Designing a minibinder against CheY

How can a small protein cover a surface where oily side chains lie among charged and polar ones? This site on the chemotaxis protein CheY, from Burkholderiaceae, mixes alanines and leucines with serines, aspartates and basic residues. Burying the hydrophobic groups is generally favorable, while taking water away from the polar ones has a cost.

Target sequence: MQITPVISIVDDDKAVRLALGSLIRSLGWQAHMYESAEEFLSSGQAAHTSCLISDVRMSGMSGIEMHECLRAQGDAPVTIFITAYPTPSLQAKAVSNGALVLLQKPYEPAVMAHWLTVALGNP

Starting binder, 93 residues: EDAANELEEERDMSPEERIARRKRNLKQAEEFYKEVKDLLAKLNKMPSTPKVEKLKAILKDIMEEFKELSLPNQLYWFMSFLMPEVKRLAAAL

Here is the predicted structure of the unmutated complex.
């Protein structure tokens, strides 16, 4: 039995969600897309997520706040954060939260594919 | 954040420069879209294999998703981000 990894994408930017979804499917994996942290949390899908890609800054709950909730529930998947505005304090907060990596937008598709491969190699 | 990033990049441009950049980006995005459409037409004439069918499905998704976006800079980023992956899959046929 083969289980196809599910990558969950949380980002309020439609172009980002659609582009990452297409990349993930091209790599042979499943993509589930969410417009907000609240939508992802209410979905109950964290336990079925092999890797979470989340924007840090979103309207409503931030990606880091969402990840903190998931950790408190024992459900935090391997997580890749993305942001247009990295700062040393944001980098430190992502690391202390246990994120795999914080990527700056814009990023090359090959860089994202690399980190997805790393994420899925460490289940 | 993406909308804020695009606004930041354009803050130092004159209105004329912003309009010209957006026109170039839209034109390039439409050229990428035509490349995808032309590739799909070629694949429709090829024998049906798992790799061909996978690439056809991806191209159809890209074409549908393109139509869901309207901002020239987003269309350009979306297409330019995905075209390397499209070319990688096509080369593997």
């Amino acid at each position: 039995m083969q289980i196809t990894p599910v990558i969950s994408i949380v980002d309020d930017d439609k172009a980002v969600r659609l582009a990452l979804g297409s990349l993930i499917r091209s790599l042979g994996w499943q993509a589930h897309m969410y417009e907000s942290a609240e939508e992802f949390l209410s979905s109950g899908q964290a336990a079925h997520t092999s890797c979470l890609i989340s924007d840090v800054r979103m309207s409503g709950m931030s990606g880091i706040e969402m990840h903190e909730c998931l950790r408190a529930q024992g459900d935090a998947p391997v997580t890749i954060f993305i942001t247009a505005y990295p700062t040393p304090s944001l980098q430190a907060k992502a690391v202390s939260n246990g994120a795999l990596v914080l990527l700056q937008k814009p990023y090359e598709p090959a860089v994202m594919a690399h980190w997805l491969t790393v994420a899925l190699g460490n289940p | 954040e993406d909308a804020a990033n695009e606004l930041e990049e354009e803050r130092d441009m004159s209105p004329e420069e912003r309009i010209a950049r957006r026109k170039r980006n839209l034109k390039q995005a439409e050229e990428f879209y035509k490349e995808v459409k032309d590739l799909l037409a070629k694949l429709n004439k090829m024998p049906s294999t798992p790799k061909v069918e996978k690439l056809k499905a991806i191209l159809k998704d890209i074409m549908e998703e393109f139509k869901e976006l309207s901002l020239p800079n987003q269309l350009y980023w979306f297409m330019s981000f995905l075209m390397p992956e499209v070319k990688r899959l096509a080369a593997a046929l």

All structures here are computer models, and every effect on binding is predicted from them rather than measured. Edits are always to the binder. Each mutant is made from, and compared with, the current lead, which at first is the starting binder.

The binder's I58, in helix 3, rests against the target's S26, and its F78, in helix 4, against target L18 and A19. What do I58Y and F78W do to binding?

Result: They weaken predicted binding and are dropped. No reliable bound arrangement emerges, so crowding by the larger rings is only a possibility.

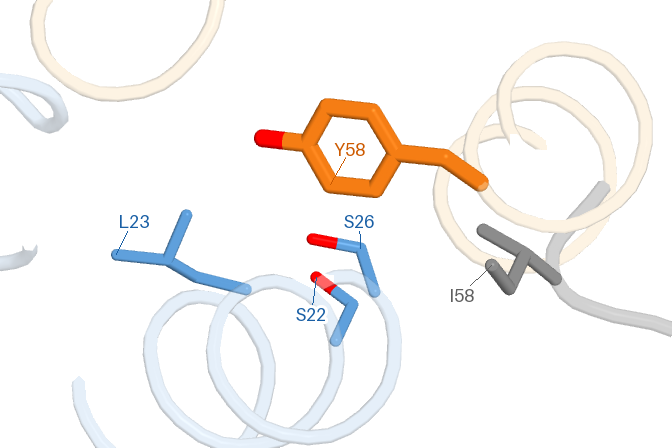
I58Y near target S22, L23 and S26, with the old side chain gray, the new one orange and target residues blue. Dashes in these pictures mark polar contacts in a single prediction; the text counts only contacts that most of the models share.

Binder D2 forms a salt bridge with target K105 and lies near the like-charged D13, while binder F81 covers target A19, L23, Y107 and P109. Is binding diminished in the mutant with D2V and F81Q?

Result: Yes, predicted binding is greatly diminished, and the lead stands. The complex cannot be modelled with confidence. Losing either the charge pair or the aromatic cover could be responsible.

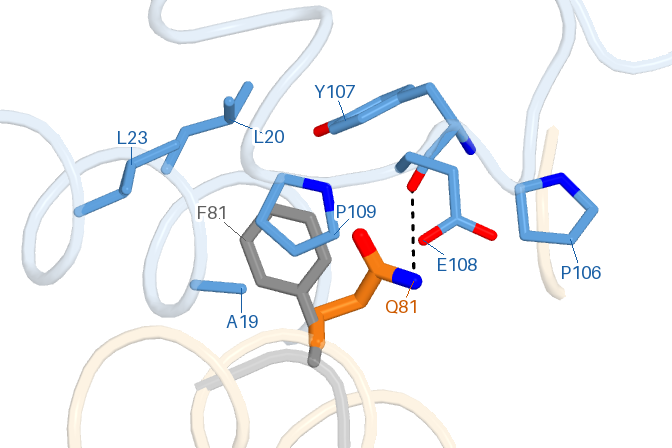
F81Q among target A19, L20, L23, Y107 and P109.

In helix 4, Q74 hydrogen-bonds to target D13 and touches A15, while E85 hydrogen-bonds to target S26 and touches L23. Would you expect Q74L and E85L to help the binder engage?

Result: No, they are predicted to hinder it severely and are set aside. The binder's placement becomes uncertain. Leucine can make neither hydrogen bond, but this pair cannot show which loss matters.

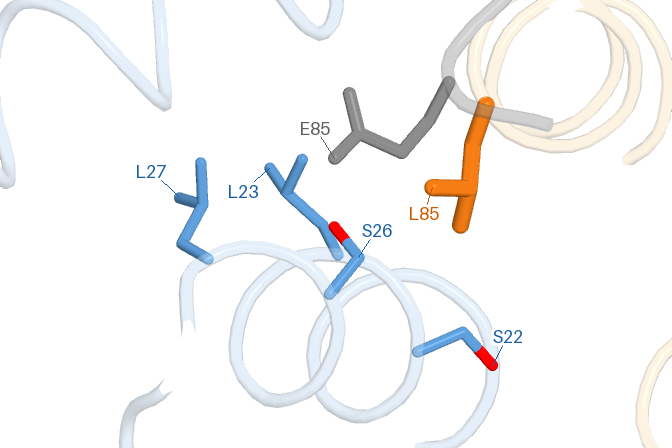
E85L beside target S22, L23, S26 and L27.

E68, in binder helix 3, forms a salt bridge with target K14, and F78 lies on target L18 and A19. What do E68L and F78Y do to binding?

Result: They strengthen predicted binding, and this mutant becomes the current lead. L68 meets target L18 and makes a backbone hydrogen bond to K14, while Y78 keeps the old ring's partners. Extra hydrophobic cover on L18 may outweigh the lost salt bridge, though neither edit is tested alone.

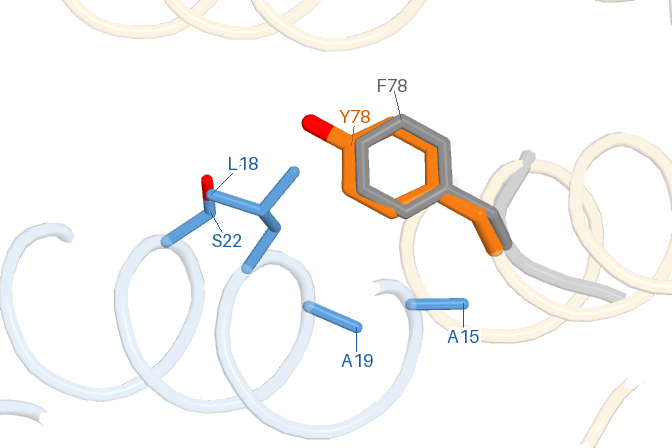
F78Y with target A15, L18, A19 and S22.

In the current lead, Q74 touches only the target's A15. Is binding diminished in the Q74F mutant?

Result: Yes, sharply, according to the prediction, so glutamine stays. There is no dependable structure to inspect. Both mutants with a hydrophobic residue here fare badly, suggesting that this position suits a polar side chain.

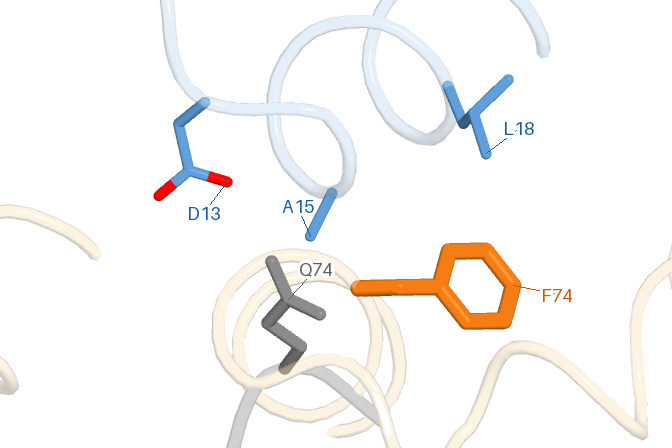
Q74F near target D13, A15 and L18.

L69, in the loop between binder helices 3 and 4, nestles against target K14, A15 and L18. Would you expect L69Y to help engagement?

Result: No, it is predicted to hinder it greatly, and leucine is kept. No convincing complex forms in the model, perhaps because tyrosine is too long and rigid for the space.

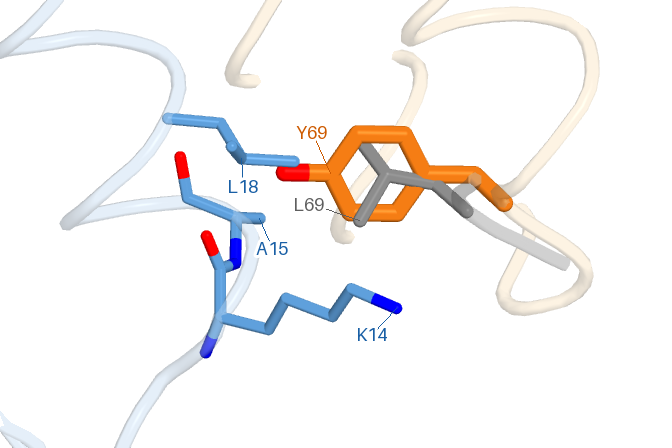
L69Y beside target K14, A15 and L18.

The binder's R11, in helix 1, has no lasting target contact, whereas its F81 touches target A19, L20, L23, Y107 and P109. What do R11H and F81L do to binding?

Result: They weaken predicted binding drastically and are discarded. The bound geometry is unresolved. Loss of the broad phenyl ring seems the likelier cause, although R11H could affect the binder's own fold.

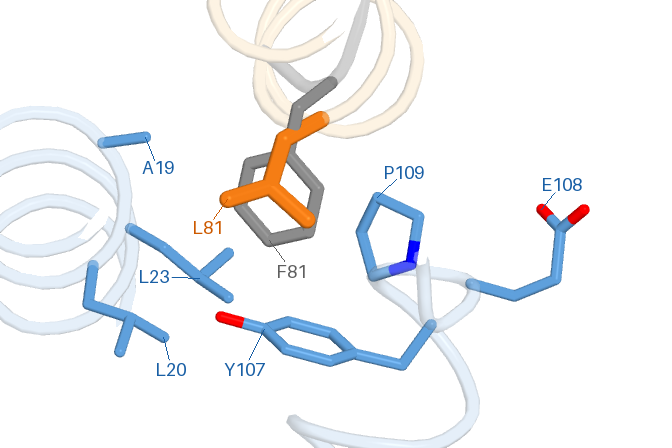
F81L among target A19, L20, L23, Y107 and P109.

E1, at the binder's amino terminus, has no consistent partner in the current lead. Is binding diminished in the E1S mutant?

Result: No; predicted binding is enhanced, and E1S joins the lead. S1 also lacks a regular partner, but binder D2 gains contact with target K105. Removing a negative charge may ease the approach to the target's aspartates, since E1 lies near target D55 in the starting model.

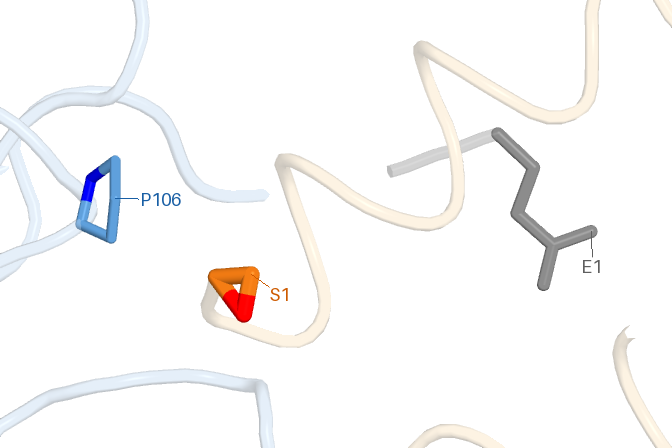
E1S with target P106.

Binder D2 now leans on target K105, and L69 on target K14, A15 and L18. Would you expect D2A and L69G to help engagement?

Result: No, a large loss is predicted, and neither is kept. The binder has no trustworthy placement. Both edits strip away contacting atoms, and glycine may also loosen the loop.

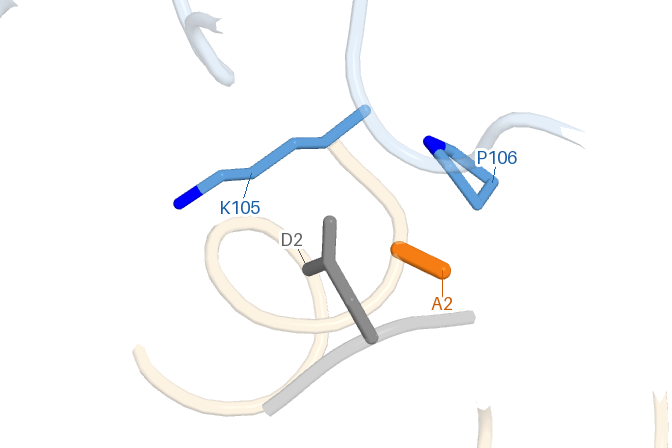
D2A near target K105 and P106.

The binder's I58 touches only target S26. What does I58F do to binding?

Result: It strengthens predicted binding and is carried forward. F58 spans target S22 and S26, although binder K54 loses its contact with S26, L82 its contact with S22, and E85 its hydrogen bond to S26. A flat ring probably covers these small side chains well. The earlier setback with I58Y could reflect either its hydroxyl or the accompanying F78W.

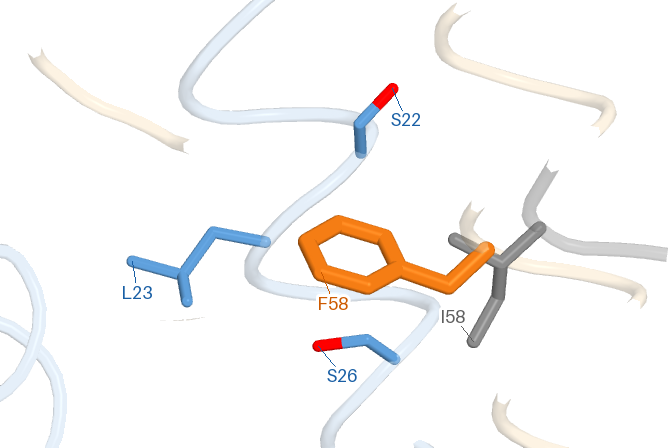
I58F beside target S22, L23 and S26.

E65, in binder helix 3, touches target L18, hydrogen-bonds to S22 and forms a salt bridge with R25. Is binding diminished in the E65N mutant?

Result: No, predicted binding is about the same, and the lead is unchanged. N65 keeps the L18 and S22 contacts without the salt bridge. A new hydrogen bond from binder D61 to target S22 may compensate.

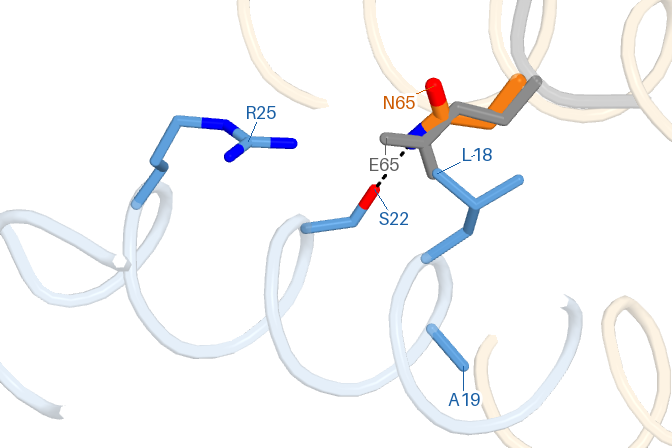
E65N with target L18, A19, S22 and R25.

Binder F58 covers target S22 and S26, while L68 touches target L18 and bonds through its backbone to K14. Would you expect F58T and L68A to help engagement?

Result: No, they are expected to hinder it, so the larger residues stay. T58 reaches only S26, and A68 retains only the backbone bond. Binder F81 also loses target L20. Reduced packing probably outweighs the contacts that binder Y78 and L82 gain around target S22 and L23.

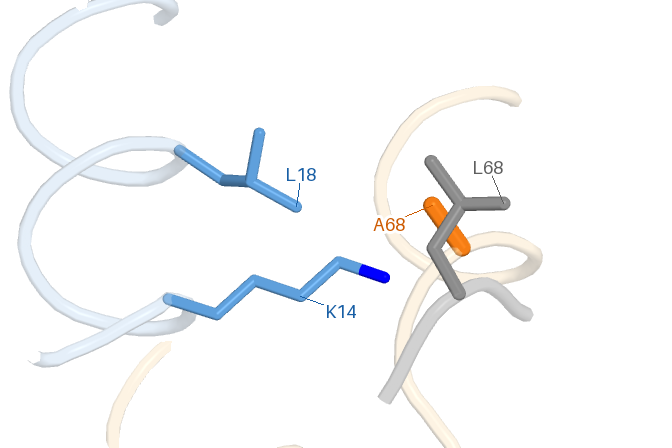
L68A beside target K14 and L18.

K54, in binder helix 3, only grazes target S26 and L27. What does K54Q do to binding?

Result: Nothing notable; predicted binding holds steady, and the edit is not adopted. Q54 hydrogen-bonds to the backbone of target S26, but a bond at the rim may be worth little more than the one to water it replaces.

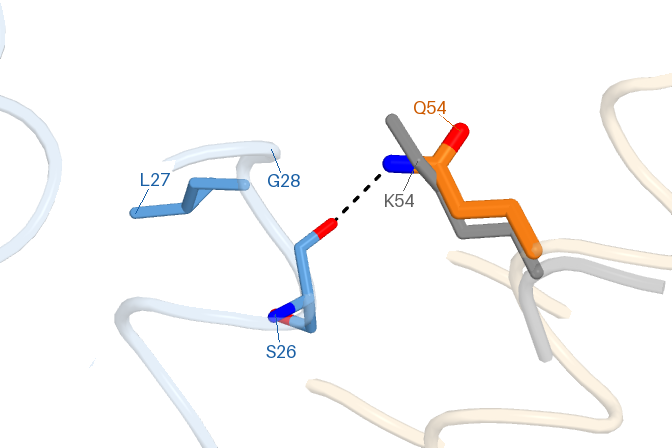
K54Q near target S26, L27 and G28.

A4, in binder helix 1, makes only glancing contact with target D13. Is binding diminished in the A4E mutant?

Result: No, predicted binding is essentially unchanged, and the lead keeps alanine. E4 remains at the fringe of D13, presumably with enough room and water to soften any repulsion.

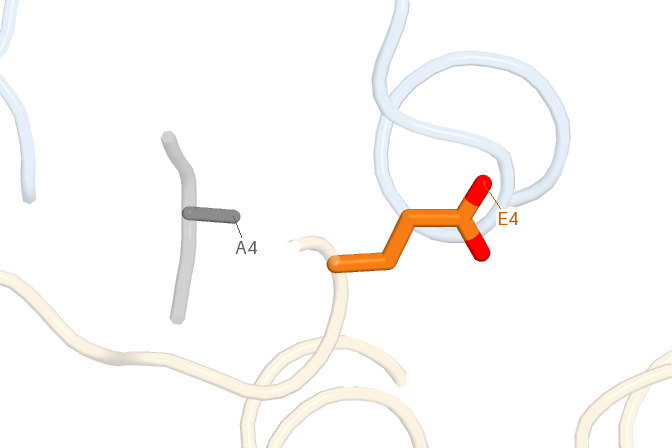
A4E, with no target residue close enough to be drawn.

In binder helix 4, W77 lies over target A15, V16 and A19, and Y78 over target L18 and A19. Would you expect W77R and Y78F to help engagement?

Result: Yes, they are predicted to help, and both enter the current lead. R77 trades tryptophan's packing for a salt bridge with target D13, while the restored F78 keeps L18 and A19. Binder S1 gains hydrogen bonds to target D12, D55 and R57, and binder E65 lets go of target L18 and S22. A positive charge plausibly suits this acidic loop, though the arginine is not tested alone.

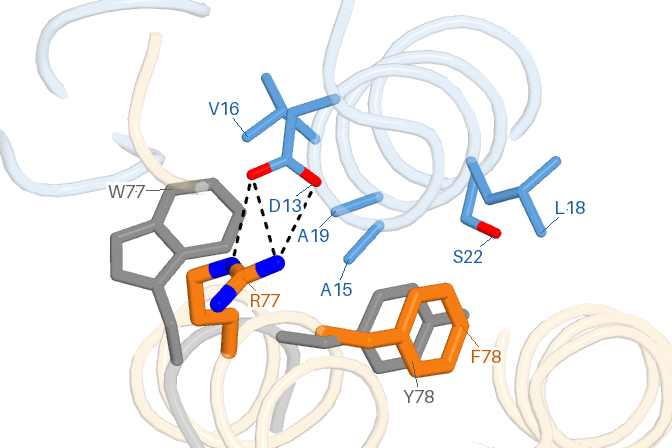
W77R and Y78F with target D13, A15, V16, L18 and A19.

Binder F58 sits over target S22 and S26, and F81 against target A19, L20, L23, Y107 and P109. What do F58N and F81Y do to binding?

Result: They greatly weaken predicted binding and are rejected. N58 touches only S26. Y81 keeps A19 and Y107 but exchanges L20, L23 and P109 for target V16 and P106. Binder K54 and E65 gain hydrogen bonds, while A3, D61 and Q74 lose packing. The hydroxyl may push the ring out of its hydrophobic seat, and the smaller residue at 58 may add to the cost.

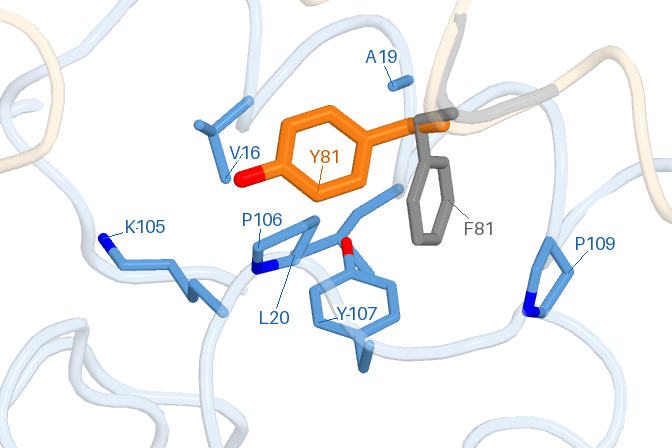
F81Y among target V16, A19, L20, P106, Y107 and P109.

Binder D2 now touches target V16 and forms a salt bridge with K105, close to the negative D13. Is binding diminished in the D2N mutant?

Result: No, computed binding stays about level, and aspartate remains. N2 touches and hydrogen-bonds to target K105. Relief from repulsion by D13 may balance the lost salt bridge.

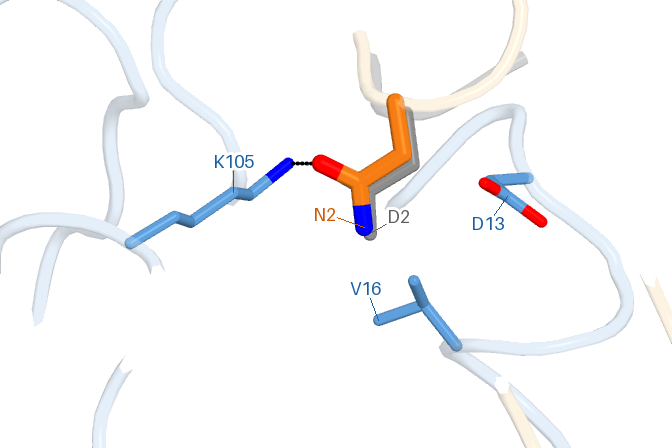
D2N with target D13, V16 and K105.

The binder's F78 contacts target L18 and A19, and its E85 now rests on target L23 and P109. Would you expect F78Y and E85L to help engagement?

Result: No, modelled engagement seems unaffected, so the lead stands. Y78 adds packing and a hydrogen bond with target S22, while L85 keeps only P109. Binder D61 loses its packing against S22, and P84 against P109, so gains and losses may cancel. Tolerance of E85L here hints that Q74L is the costlier half of the earlier pair.

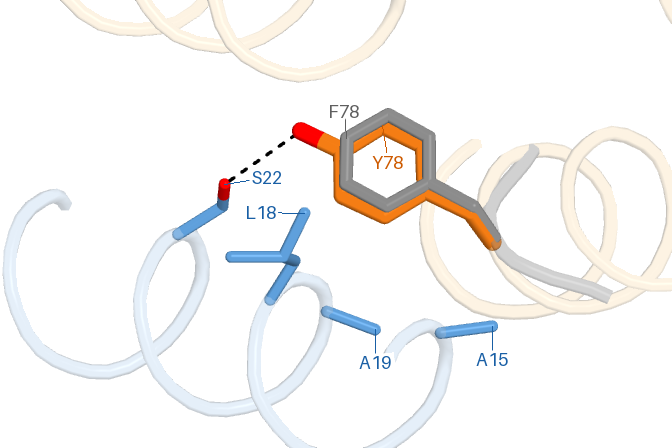
F78Y beside target A15, L18, A19 and S22.

Binder E65 now has just its salt bridge with target R25. What does E65T do to binding?

Result: Nothing notable; predicted binding holds steady, and glutamate is retained. T65 gives up R25 and touches target L18. Together with E65N, this suggests that the salt bridge is dispensable.

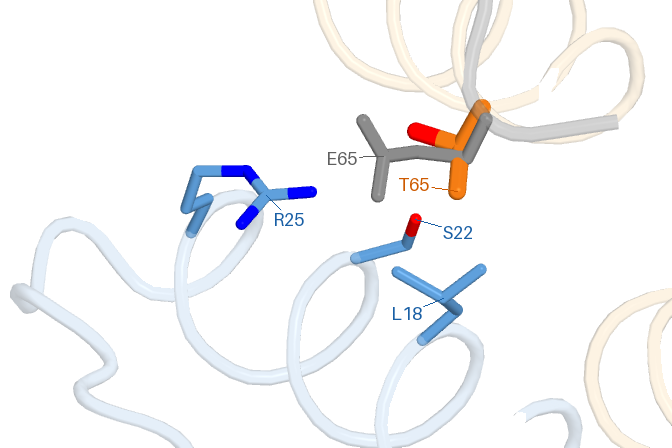
E65T near target L18, S22 and R25.

The best design overall carries E1S, I58F, E68L and W77R, with position 78 back at phenylalanine. Its interface is modelled with confidence, and it is predicted to bind far better than the start.

Final sequence: SDAANELEEERDMSPEERIARRKRNLKQAEEFYKEVKDLLAKLNKMPSTPKVEKLKAFLKDIMEEFKLLSLPNQLYRFMSFLMPEVKRLAAAL

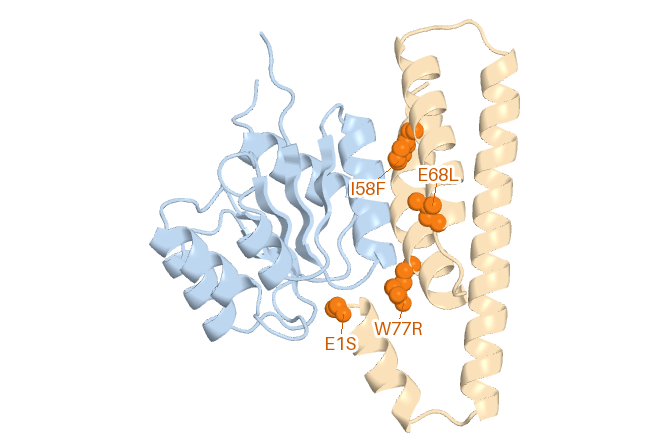
The final complex, with the target pale blue, the binder pale orange and side chains that differ from the start as orange spheres.

What does this target want from a binder? The predictions favor well-fitted hydrophobic cover along the target helix from K14 to S26. That means phenylalanine at binder position 81 against target A19, L20, L23, Y107 and P109, phenylalanine at 58 over the serines, leucines at 68 and 69 around target L18, and phenylalanine or tyrosine at 78. Toward the target's acidic loops they favor polar binder residues: serine at 1, glutamine at 74, arginine at 77 facing target D13, and aspartate or asparagine at 2 facing target K105.

Binder positions 4, 54 and 65 tolerate the substitutions tried, without predicted gain. The clearest things to avoid are tyrosine at 69 and a bulky hydrophobic residue at 74. On the less direct evidence of paired edits, the predictions also disfavor replacing F81, shrinking 58, 68 or 69, and making position 2 nonpolar.